Target, a bacterial molybdopterin oxidoreductase (possibly a single domain of it): MHVGNYLGLVHGSEERLVDALSKVAEHHQDEPDIYETCQLLAAWSRKHLGHLKPLVQKYKENKNSEPENLENALFHGPRQGSLALLRDLHDLWLLANEVQLCWTVLEQAAQALRDDELERVCQECGNETKRQLAFFLMRIKQAAPQTLVVA

Starting design, a 73-residue minibinder: MDEEFKEEMRERLRRAKRGEVKVVHESLDEIEVFIVLFKKDGKLYVKMVGSPEALEAHRELYEEVLELAKEVQ

Modelled complex:
Amino acid sequence: MHVGNYLGLVHGSEERLVDALSKVAEHHQDEPDIYETCQLLAAWSRKHLGHLKPLVQKYKENKNSEPENLENALFHGPRQGSLALLRDLHDLWLLANEVQLCWTVLEQAAQALRDDELERVCQECGNETKRQLAFFLMRIKQAAPQTLVVA
Amino acid sequence: MDEEFKEEMRERLRRAKRGEVKVVHESLDEIEVFIVLFKKDGKLYVKMVGSPEALEAHRELYEEVLELAKEVQ
């Protein structure tokens, strides 16, 4: 079956989200809320990777050679110029949406498998990913008028 | 804000003063904001994050948290 493929996908997506959050924080150190919050959110995603480790091992034999383009590089480093912050938040939002969709899909699989541990991890990690998404969206809404209209 | 909420917020501010970043998510009539509590250069900061509409809707909340931050600092 393909549960292991989706566990691999969310694991890789969480790794990319950690990297992106860390780099965006470093690039925008003069925005203290970005710097501090992105580091905190990266720590949440590192915790999610820890919860995933035993589950990836548990379902490793359900993994096959599905198309490798399931992994999409939604982040290629921090952006430059007057749109940089807005675009970095945009990229983070897209990446976190991919992670959230993986949690949603895996939660349905956990219910079908009657795997309480997988279901709990999906719910707990998914709730934190929803908070990451909400922060990105709120910060985008704050930045957009200044970046696109006033500047 | 009631006394229970104030005391919870004071504890978050104390943790932020010790170097923990605290992120508080609030909603009023489905208008959402985040409040980020952090220390920088030895000082405690309160930053409200949201759309311009959300910042205005939560202005009283922000001012109350600032007063609590002065109390804790």
């Amino acid at each position: 079956m393909h549960v292991g493929n989706y566990l691999g996908l969310v694991h890789g997506s969480e790794e990319r989200l950690v990297d992106a959050l860390s780099k965006v924080a470093e690039h925008h150190q003069d925005e203290p809320d970005i710097y501090e919050t992105c580091q905190l959110l990266a720590a949440w995603s590192r915790k999610h990777l820890g919860h995933l480790k035993p589950l990836v091992q548990k379902y490793k034999e359900n993994k096959n050679s599905e198309p490798e383009n399931l992994e999409n590089a939604l982040f290629h480093g921090p952006r430059q110029g007057s749109l940089a912050l807005l675009r970095d938040l945009h990229d983070l939002w897209l990446l976190a949406n991919e992670v959230q969709l993986c949690w949603t899909v895996l939660e349905q699989a956990a219910q079908a498998l009657r795997d309480d541990e997988l279901e709990r991890v999906c719910q707990e990690c998914g709730n934190e990913t929803k908070r990451q998404l909400a922060f990105f969206l709120m910060r985008i809404k704050q930045a957009a008028p200044q970046t696109l209209v006033v500047a | 804000m009631d006394e229970e909420f104030k005391e919870e917020m004071r504890e978050r501010l104390r943790r932020a003063k010790r170097g923990e970043v605290k992120v508080v998510h609030e909603s009023l009539d489905e208008i959402e904001v985040f409040i980020v509590l952090f220390k920088k250069d030895g000082k405690l900061y309160v930053k409200m994050v949201g759309s311009p509409e959300a910042l205005e809707a939560h202005r009283e909340l922000y001012e109350e948290v600032l007063e609590l931050a002065k109390e804790v600092q």

The site was mostly helical and drew on two stretches of the target. One ran from Gln29 to Trp44 and included the acidic Asp33 and Glu36. The other ran from Arg131 to Pro145, with the nonpolar Ala134, Phe135 and Met138 set among basic and polar residues. Nothing was measured: all structures and outcomes here came from computational prediction.

The first candidate carried V36I, in the binder's second strand. The starting design had no reliable placement on the target, so Val36 had no assignable contacts. The candidate ranked worse and was dropped. Its placement was also uncertain, leaving no contacts to explain the result.

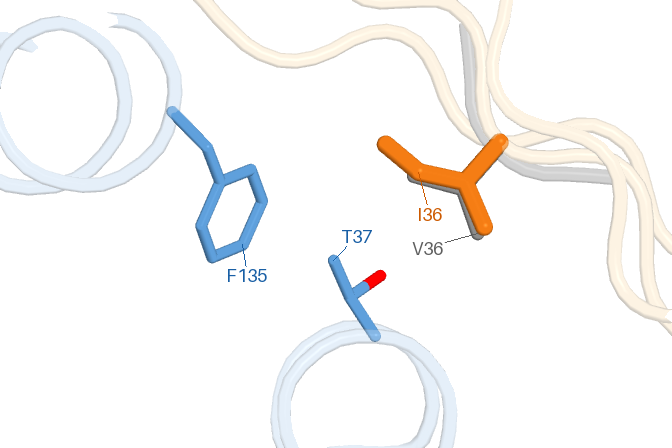
V36I beside target Thr37 and Phe135, with the old side chain in gray, the new one in orange and target residues in blue. Throughout, dashed lines are the polar contacts of just the one model drawn; the discussion ignores those that don't recur across predictions.

V49I made the same substitution in the third strand, where the partners of Val49 were likewise unknown. It came out behind in the prediction. With the binding mode still unresolved, the cost of the extra carbon went unexplained.

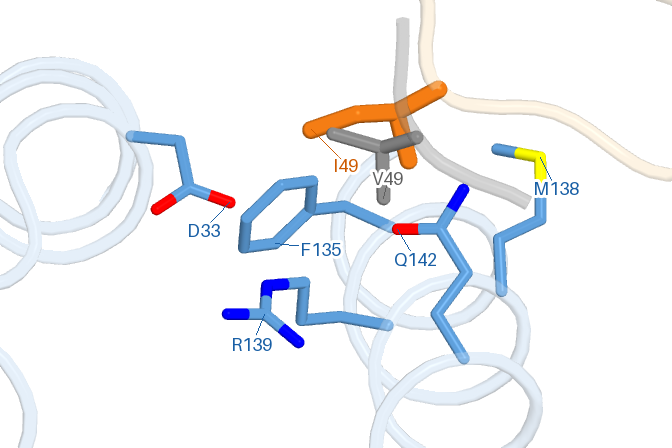
V49I with target Asp33, Phe135, Met138, Arg139 and Gln142.

K40R replaced a second-strand lysine that also had no defined contacts. This candidate ranked better and became the working design. The binder now took a definite position, with Arg40 hydrogen bonding to the backbone of target Gln29 and resting against Pro32. The flat guanidinium group, with its several donors, probably helped anchor this edge of the site.

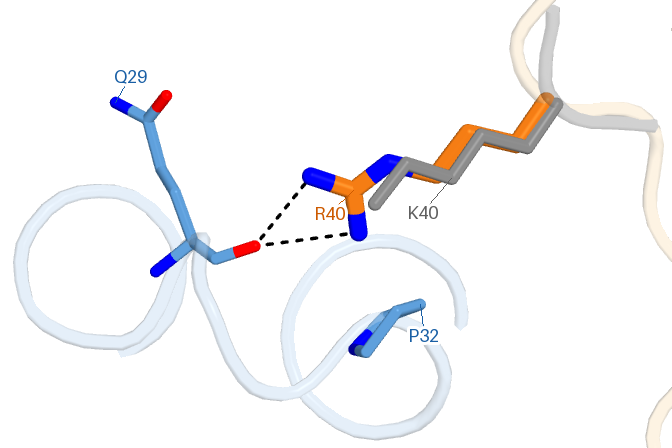
K40R with target Gln29 and Pro32.

K47E reversed a charge in the third strand. Lys47 lay against target Asp33 and formed a salt bridge with it, but also sat near the positive Arg139. The ranking was essentially unchanged, and the change was not kept. Glu47 still touched Asp33, and binder Val49 gained a contact there. Losing the salt bridge may have been offset by relief of the repulsion.

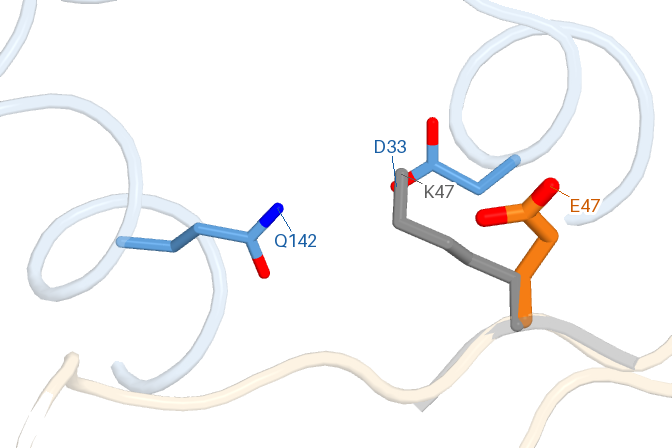
K47E with target Asp33 and Gln142.

V23L lengthened a first-strand side chain that touched target Leu40. The change was predicted to stabilize the complex greatly and was carried forward. Leu23 reached target Thr37, Trp44 and Phe135 and made a backbone hydrogen bond to Arg131. Elsewhere, binder Ile31 picked up target Ala134, while binder Glu32 lost target Met138. Leucine's longer reach seemed to let the strand engage both stretches of the site.

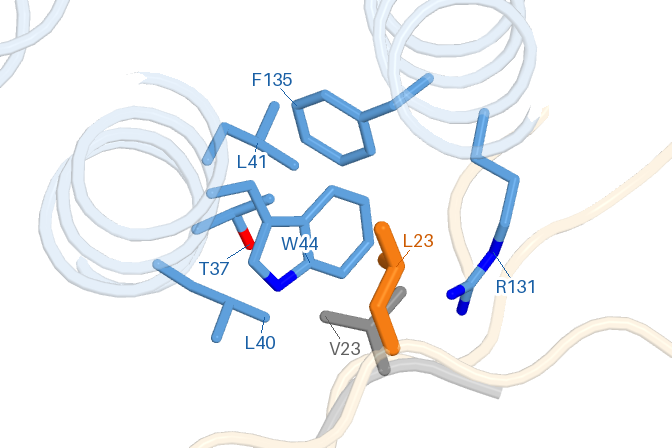
V23L among target Thr37, Leu40, Leu41, Trp44, Arg131 and Phe135.

V21F put an aromatic ring in a binder loop, where Val21 nestled against target Glu36 and Leu40. The candidate ranked far worse. It could no longer be placed reliably, perhaps because the ring did not fit the space valine occupied.

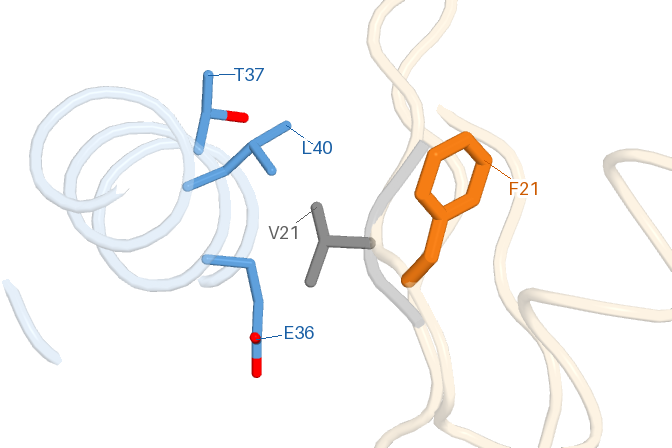
V21F laid onto the earlier design's pose, with target Glu36, Thr37 and Leu40.

V21M offered the same two target residues a flexible, unbranched side chain in place of valine. It was expected to reduce affinity sharply. Again no dependable binding mode emerged, which suggested that flexibility could not make up for extra length.

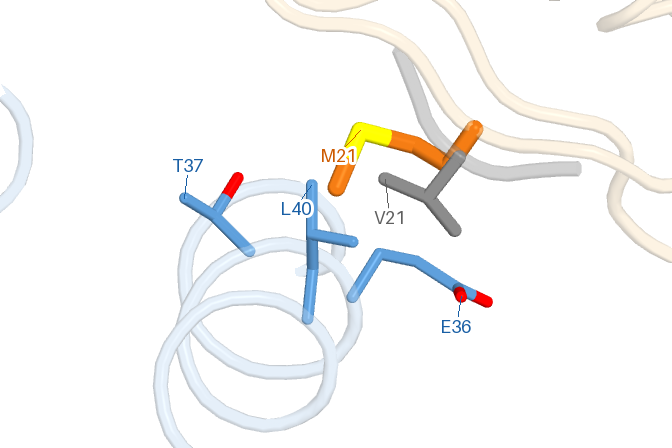
V21M with target Glu36, Thr37 and Leu40.

K47A cut back the lysine that was still salt-bridged to target Asp33. It came out ahead in the prediction and joined the working design. Ala47 only grazed Asp33, and binder Ile31 lost its contact with target Ala134. The contacts did not explain the gain. Since glutamate had made little difference, the salt bridge appeared dispensable, and a small neutral residue may have been easier to accommodate than either charge.

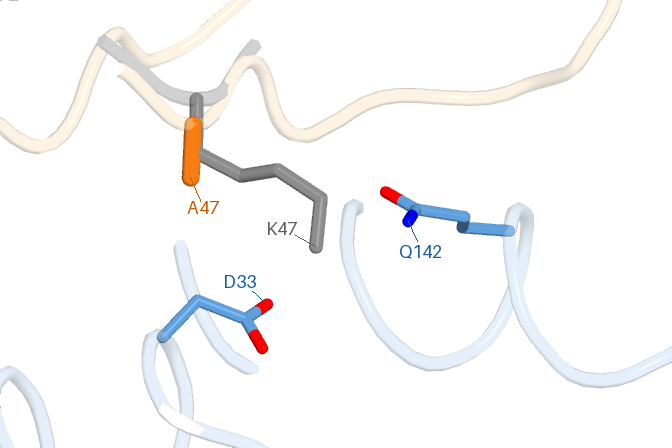
K47A with target Asp33 and Gln142.

H25F changed a first-strand histidine that just brushed target Met138. It was predicted to destabilize the complex severely. Phe25 lay against target Arg131, and the backbone hydrogen bond from binder Leu23 to that arginine disappeared. The new ring may have displaced a more valuable interaction than it supplied.

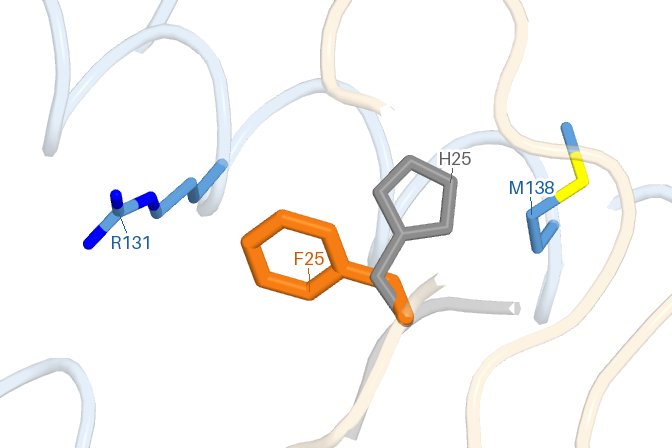
H25F with target Arg131 and Met138.

I31L altered the branching of a second-strand residue that by then had no persistent target contact. The candidate ranked better, and the change was retained. Leu31 had no lasting contact either, so any benefit was presumably indirect, perhaps through the binder's own packing.

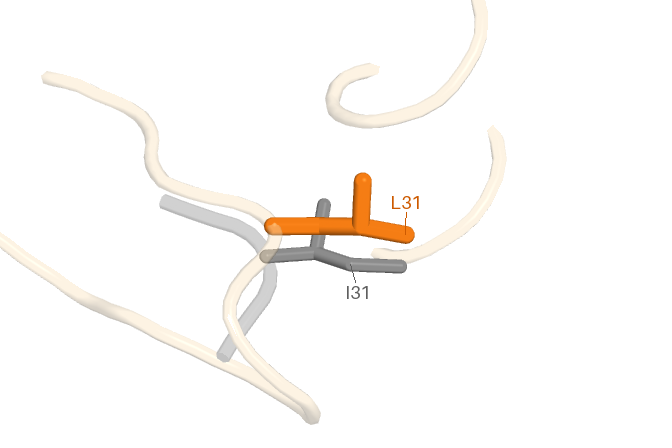
I31L, with no target residue near enough to draw.

F34Y added a hydroxyl to a second-strand ring that covered target Ala134, Phe135 and Met138. It came out about level in the prediction, so phenylalanine stayed. Tyr34 held those contacts and added a hydrogen bond to the backbone of target Arg131. That bond may only have repaid the cost of taking the hydroxyl out of water.

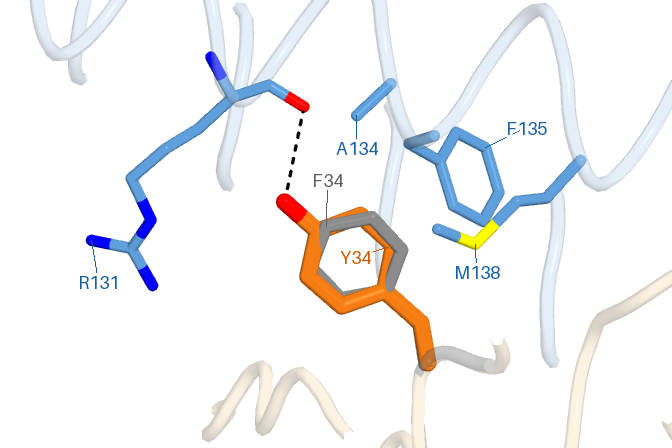
F34Y with target Arg131, Ala134, Phe135 and Met138.

G50I introduced a branched side chain at a loop glycine that made a backbone hydrogen bond to target Gln142. A large loss of affinity was expected. The binder had no settled position, plausibly because the loop needed glycine's small size or unusual backbone angles to approach the target.

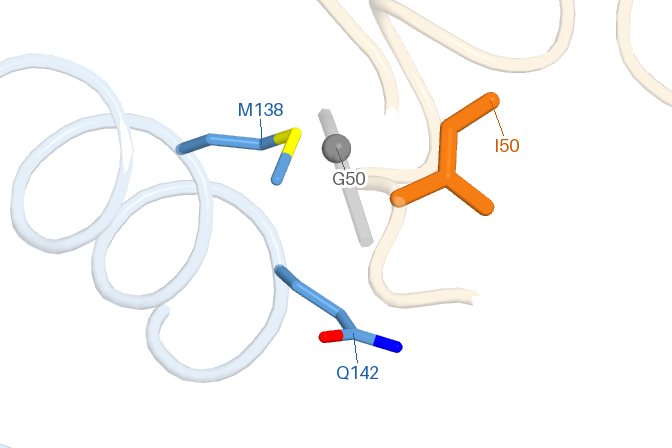
G50I with target Met138 and Gln142.

V49Y enlarged a valine that now sat against target Phe135, Met138 and Arg139. It fell far behind in the prediction, and its placement became uncertain. Together with the earlier isoleucine result, this suggested little room for anything larger than valine, although that earlier comparison lacked a defined interface.

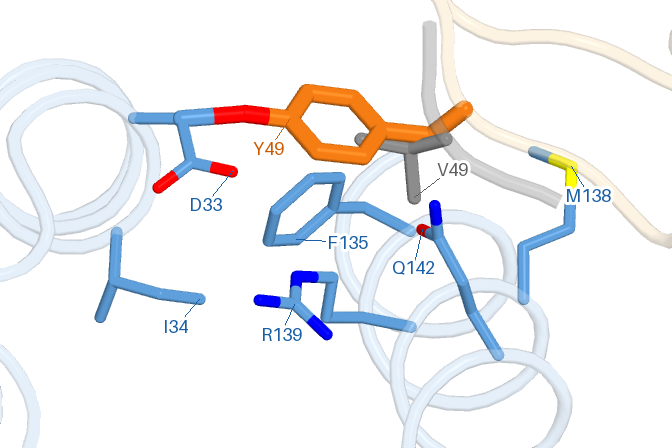
V49Y among target Asp33, Ile34, Phe135, Met138, Arg139 and Gln142.

V21I added a single carbon to the loop valine touching target Glu36 and Leu40. The candidate ranked far worse. Ile21 kept no stable contact with the target. Phenylalanine, methionine and isoleucine are all larger than valine, so a tight size limit was the simplest reading.

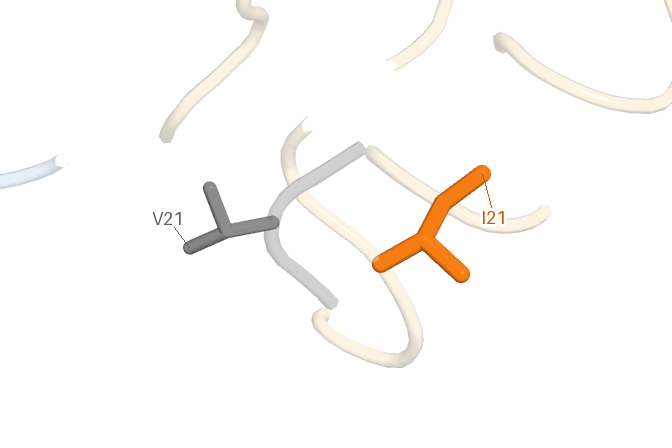
V21I with the old binder laid onto the new pose and no target residue near enough to draw.

L55P changed a leucine in the binder's second helix that leaned on target Gln142. The prediction was a strongly destabilized complex, with no trustworthy binding mode. Proline lacks the amide hydrogen used in helical hydrogen bonds, so it probably disturbed the helix as well as removing leucine's contact.

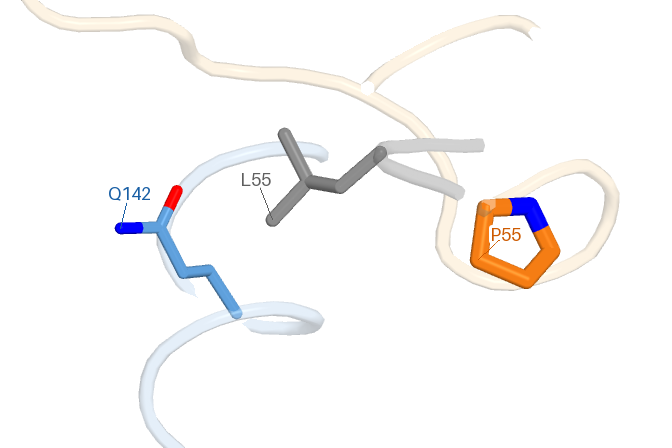
L55P laid onto the earlier design's pose, with target Gln142.

G50Y placed an aromatic residue at the glycine hydrogen bonded to target Gln142. It ranked far below the working design. As with isoleucine, the binder could not be positioned with confidence, consistent with a loop that tolerated neither shape of bulky side chain.

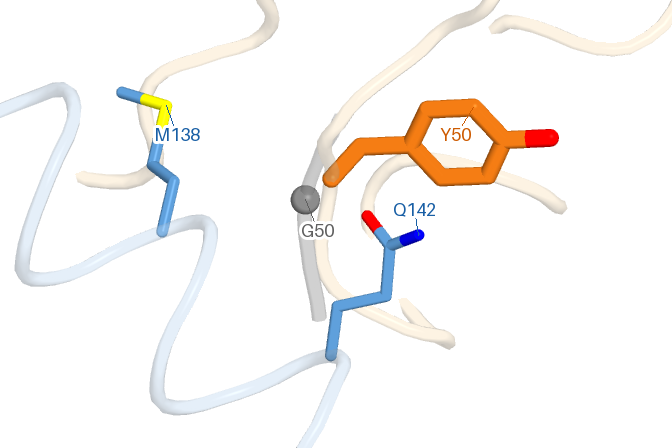
G50Y laid onto the earlier design's pose, with target Met138 and Gln142.

L23E put a charge in place of Leu23, which at this stage contacted target Thr37 and kept its backbone hydrogen bond to Arg131. The change was expected to reduce affinity greatly. Glu23 merely skimmed target Leu40, and binder Leu55 lost target Gln142. A carboxylate was probably ill suited to the partly nonpolar surface that had accepted valine and favored leucine.

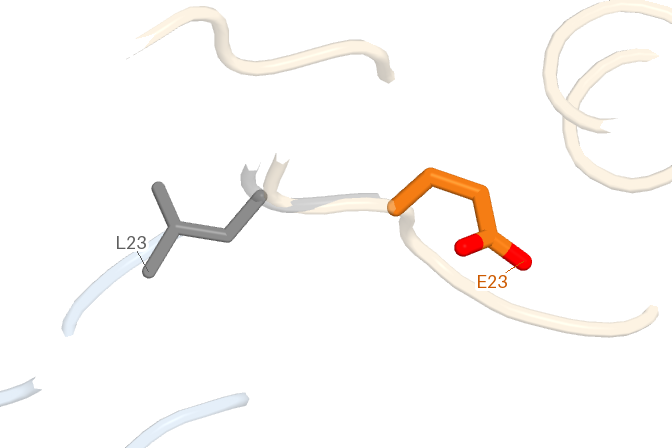
L23E with the old binder laid onto the new pose and no target residue near enough to draw.

M48T shortened a third-strand methionine that had only a glancing contact with target Gln142. It came out far behind in the prediction, without a reliable placement. So slight a contact did not account for the loss; methionine may instead have supported the binder's fold.

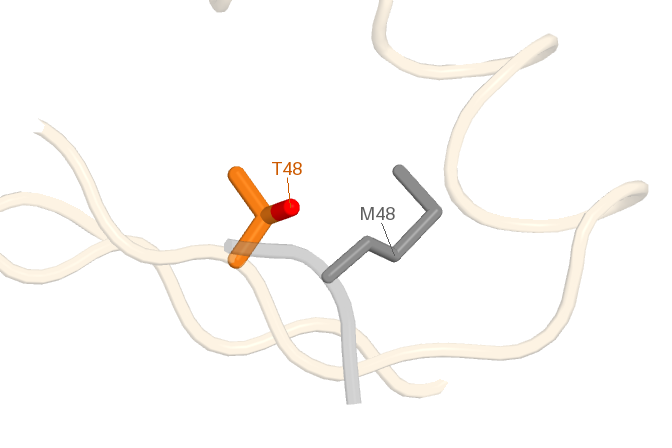
M48T, with no target residue near enough to draw.

The best design overall carried V23L/I31L/K40R/K47A. It ranked far better than the start and had a confidently predicted interface.

Final design: MDEEFKEEMRERLRRAKRGEVKLVHESLDELEVFIVLFKRDGKLYVAMVGSPEALEAHRELYEEVLELAKEVQ

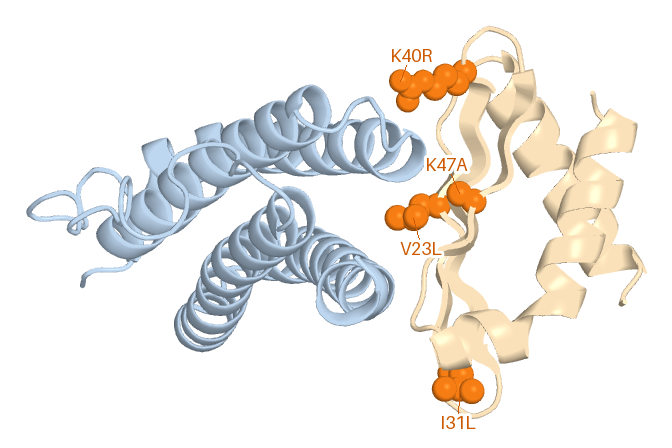
The whole final complex, with the target in pale blue, the binder in pale orange and side chains that differ from the start as orange spheres.

For this target, the predictions favored closely fitted nonpolar side chains supported by hydrogen bonds involving the backbone. Leucine at binder position 23 gave the largest gain, lying against target Thr37 with a backbone bond to Arg131. Arginine at binder position 40 held the edge at target Gln29 and Pro32. Position 34 accepted either phenylalanine or tyrosine over target Ala134, Phe135 and Met138. Valine was preferred at position 21, against target Glu36 and Leu40, and at position 49, against target Phe135, Met138 and Arg139. Binder Gly50 and Leu55 both engaged target Gln142.

Other contacts completed the modelled interface but were never varied: binder Phe38 with target Pro32 and Glu36, binder Glu32 with target Met138, and binder Ser51 with target Lys141. Where the binder made little or no contact, the predictions favored alanine at 47, leucine at 31 and methionine at 48.

The changes they disfavored were larger side chains at binder positions 21, 49 and 50, a negative charge at 23, phenylalanine at 25, threonine at 48, proline at 55 and, less strongly, isoleucine at 36. An extra hydrogen bond or a salt bridge did not by itself improve the ranking, and side-chain size and shape appeared to matter more.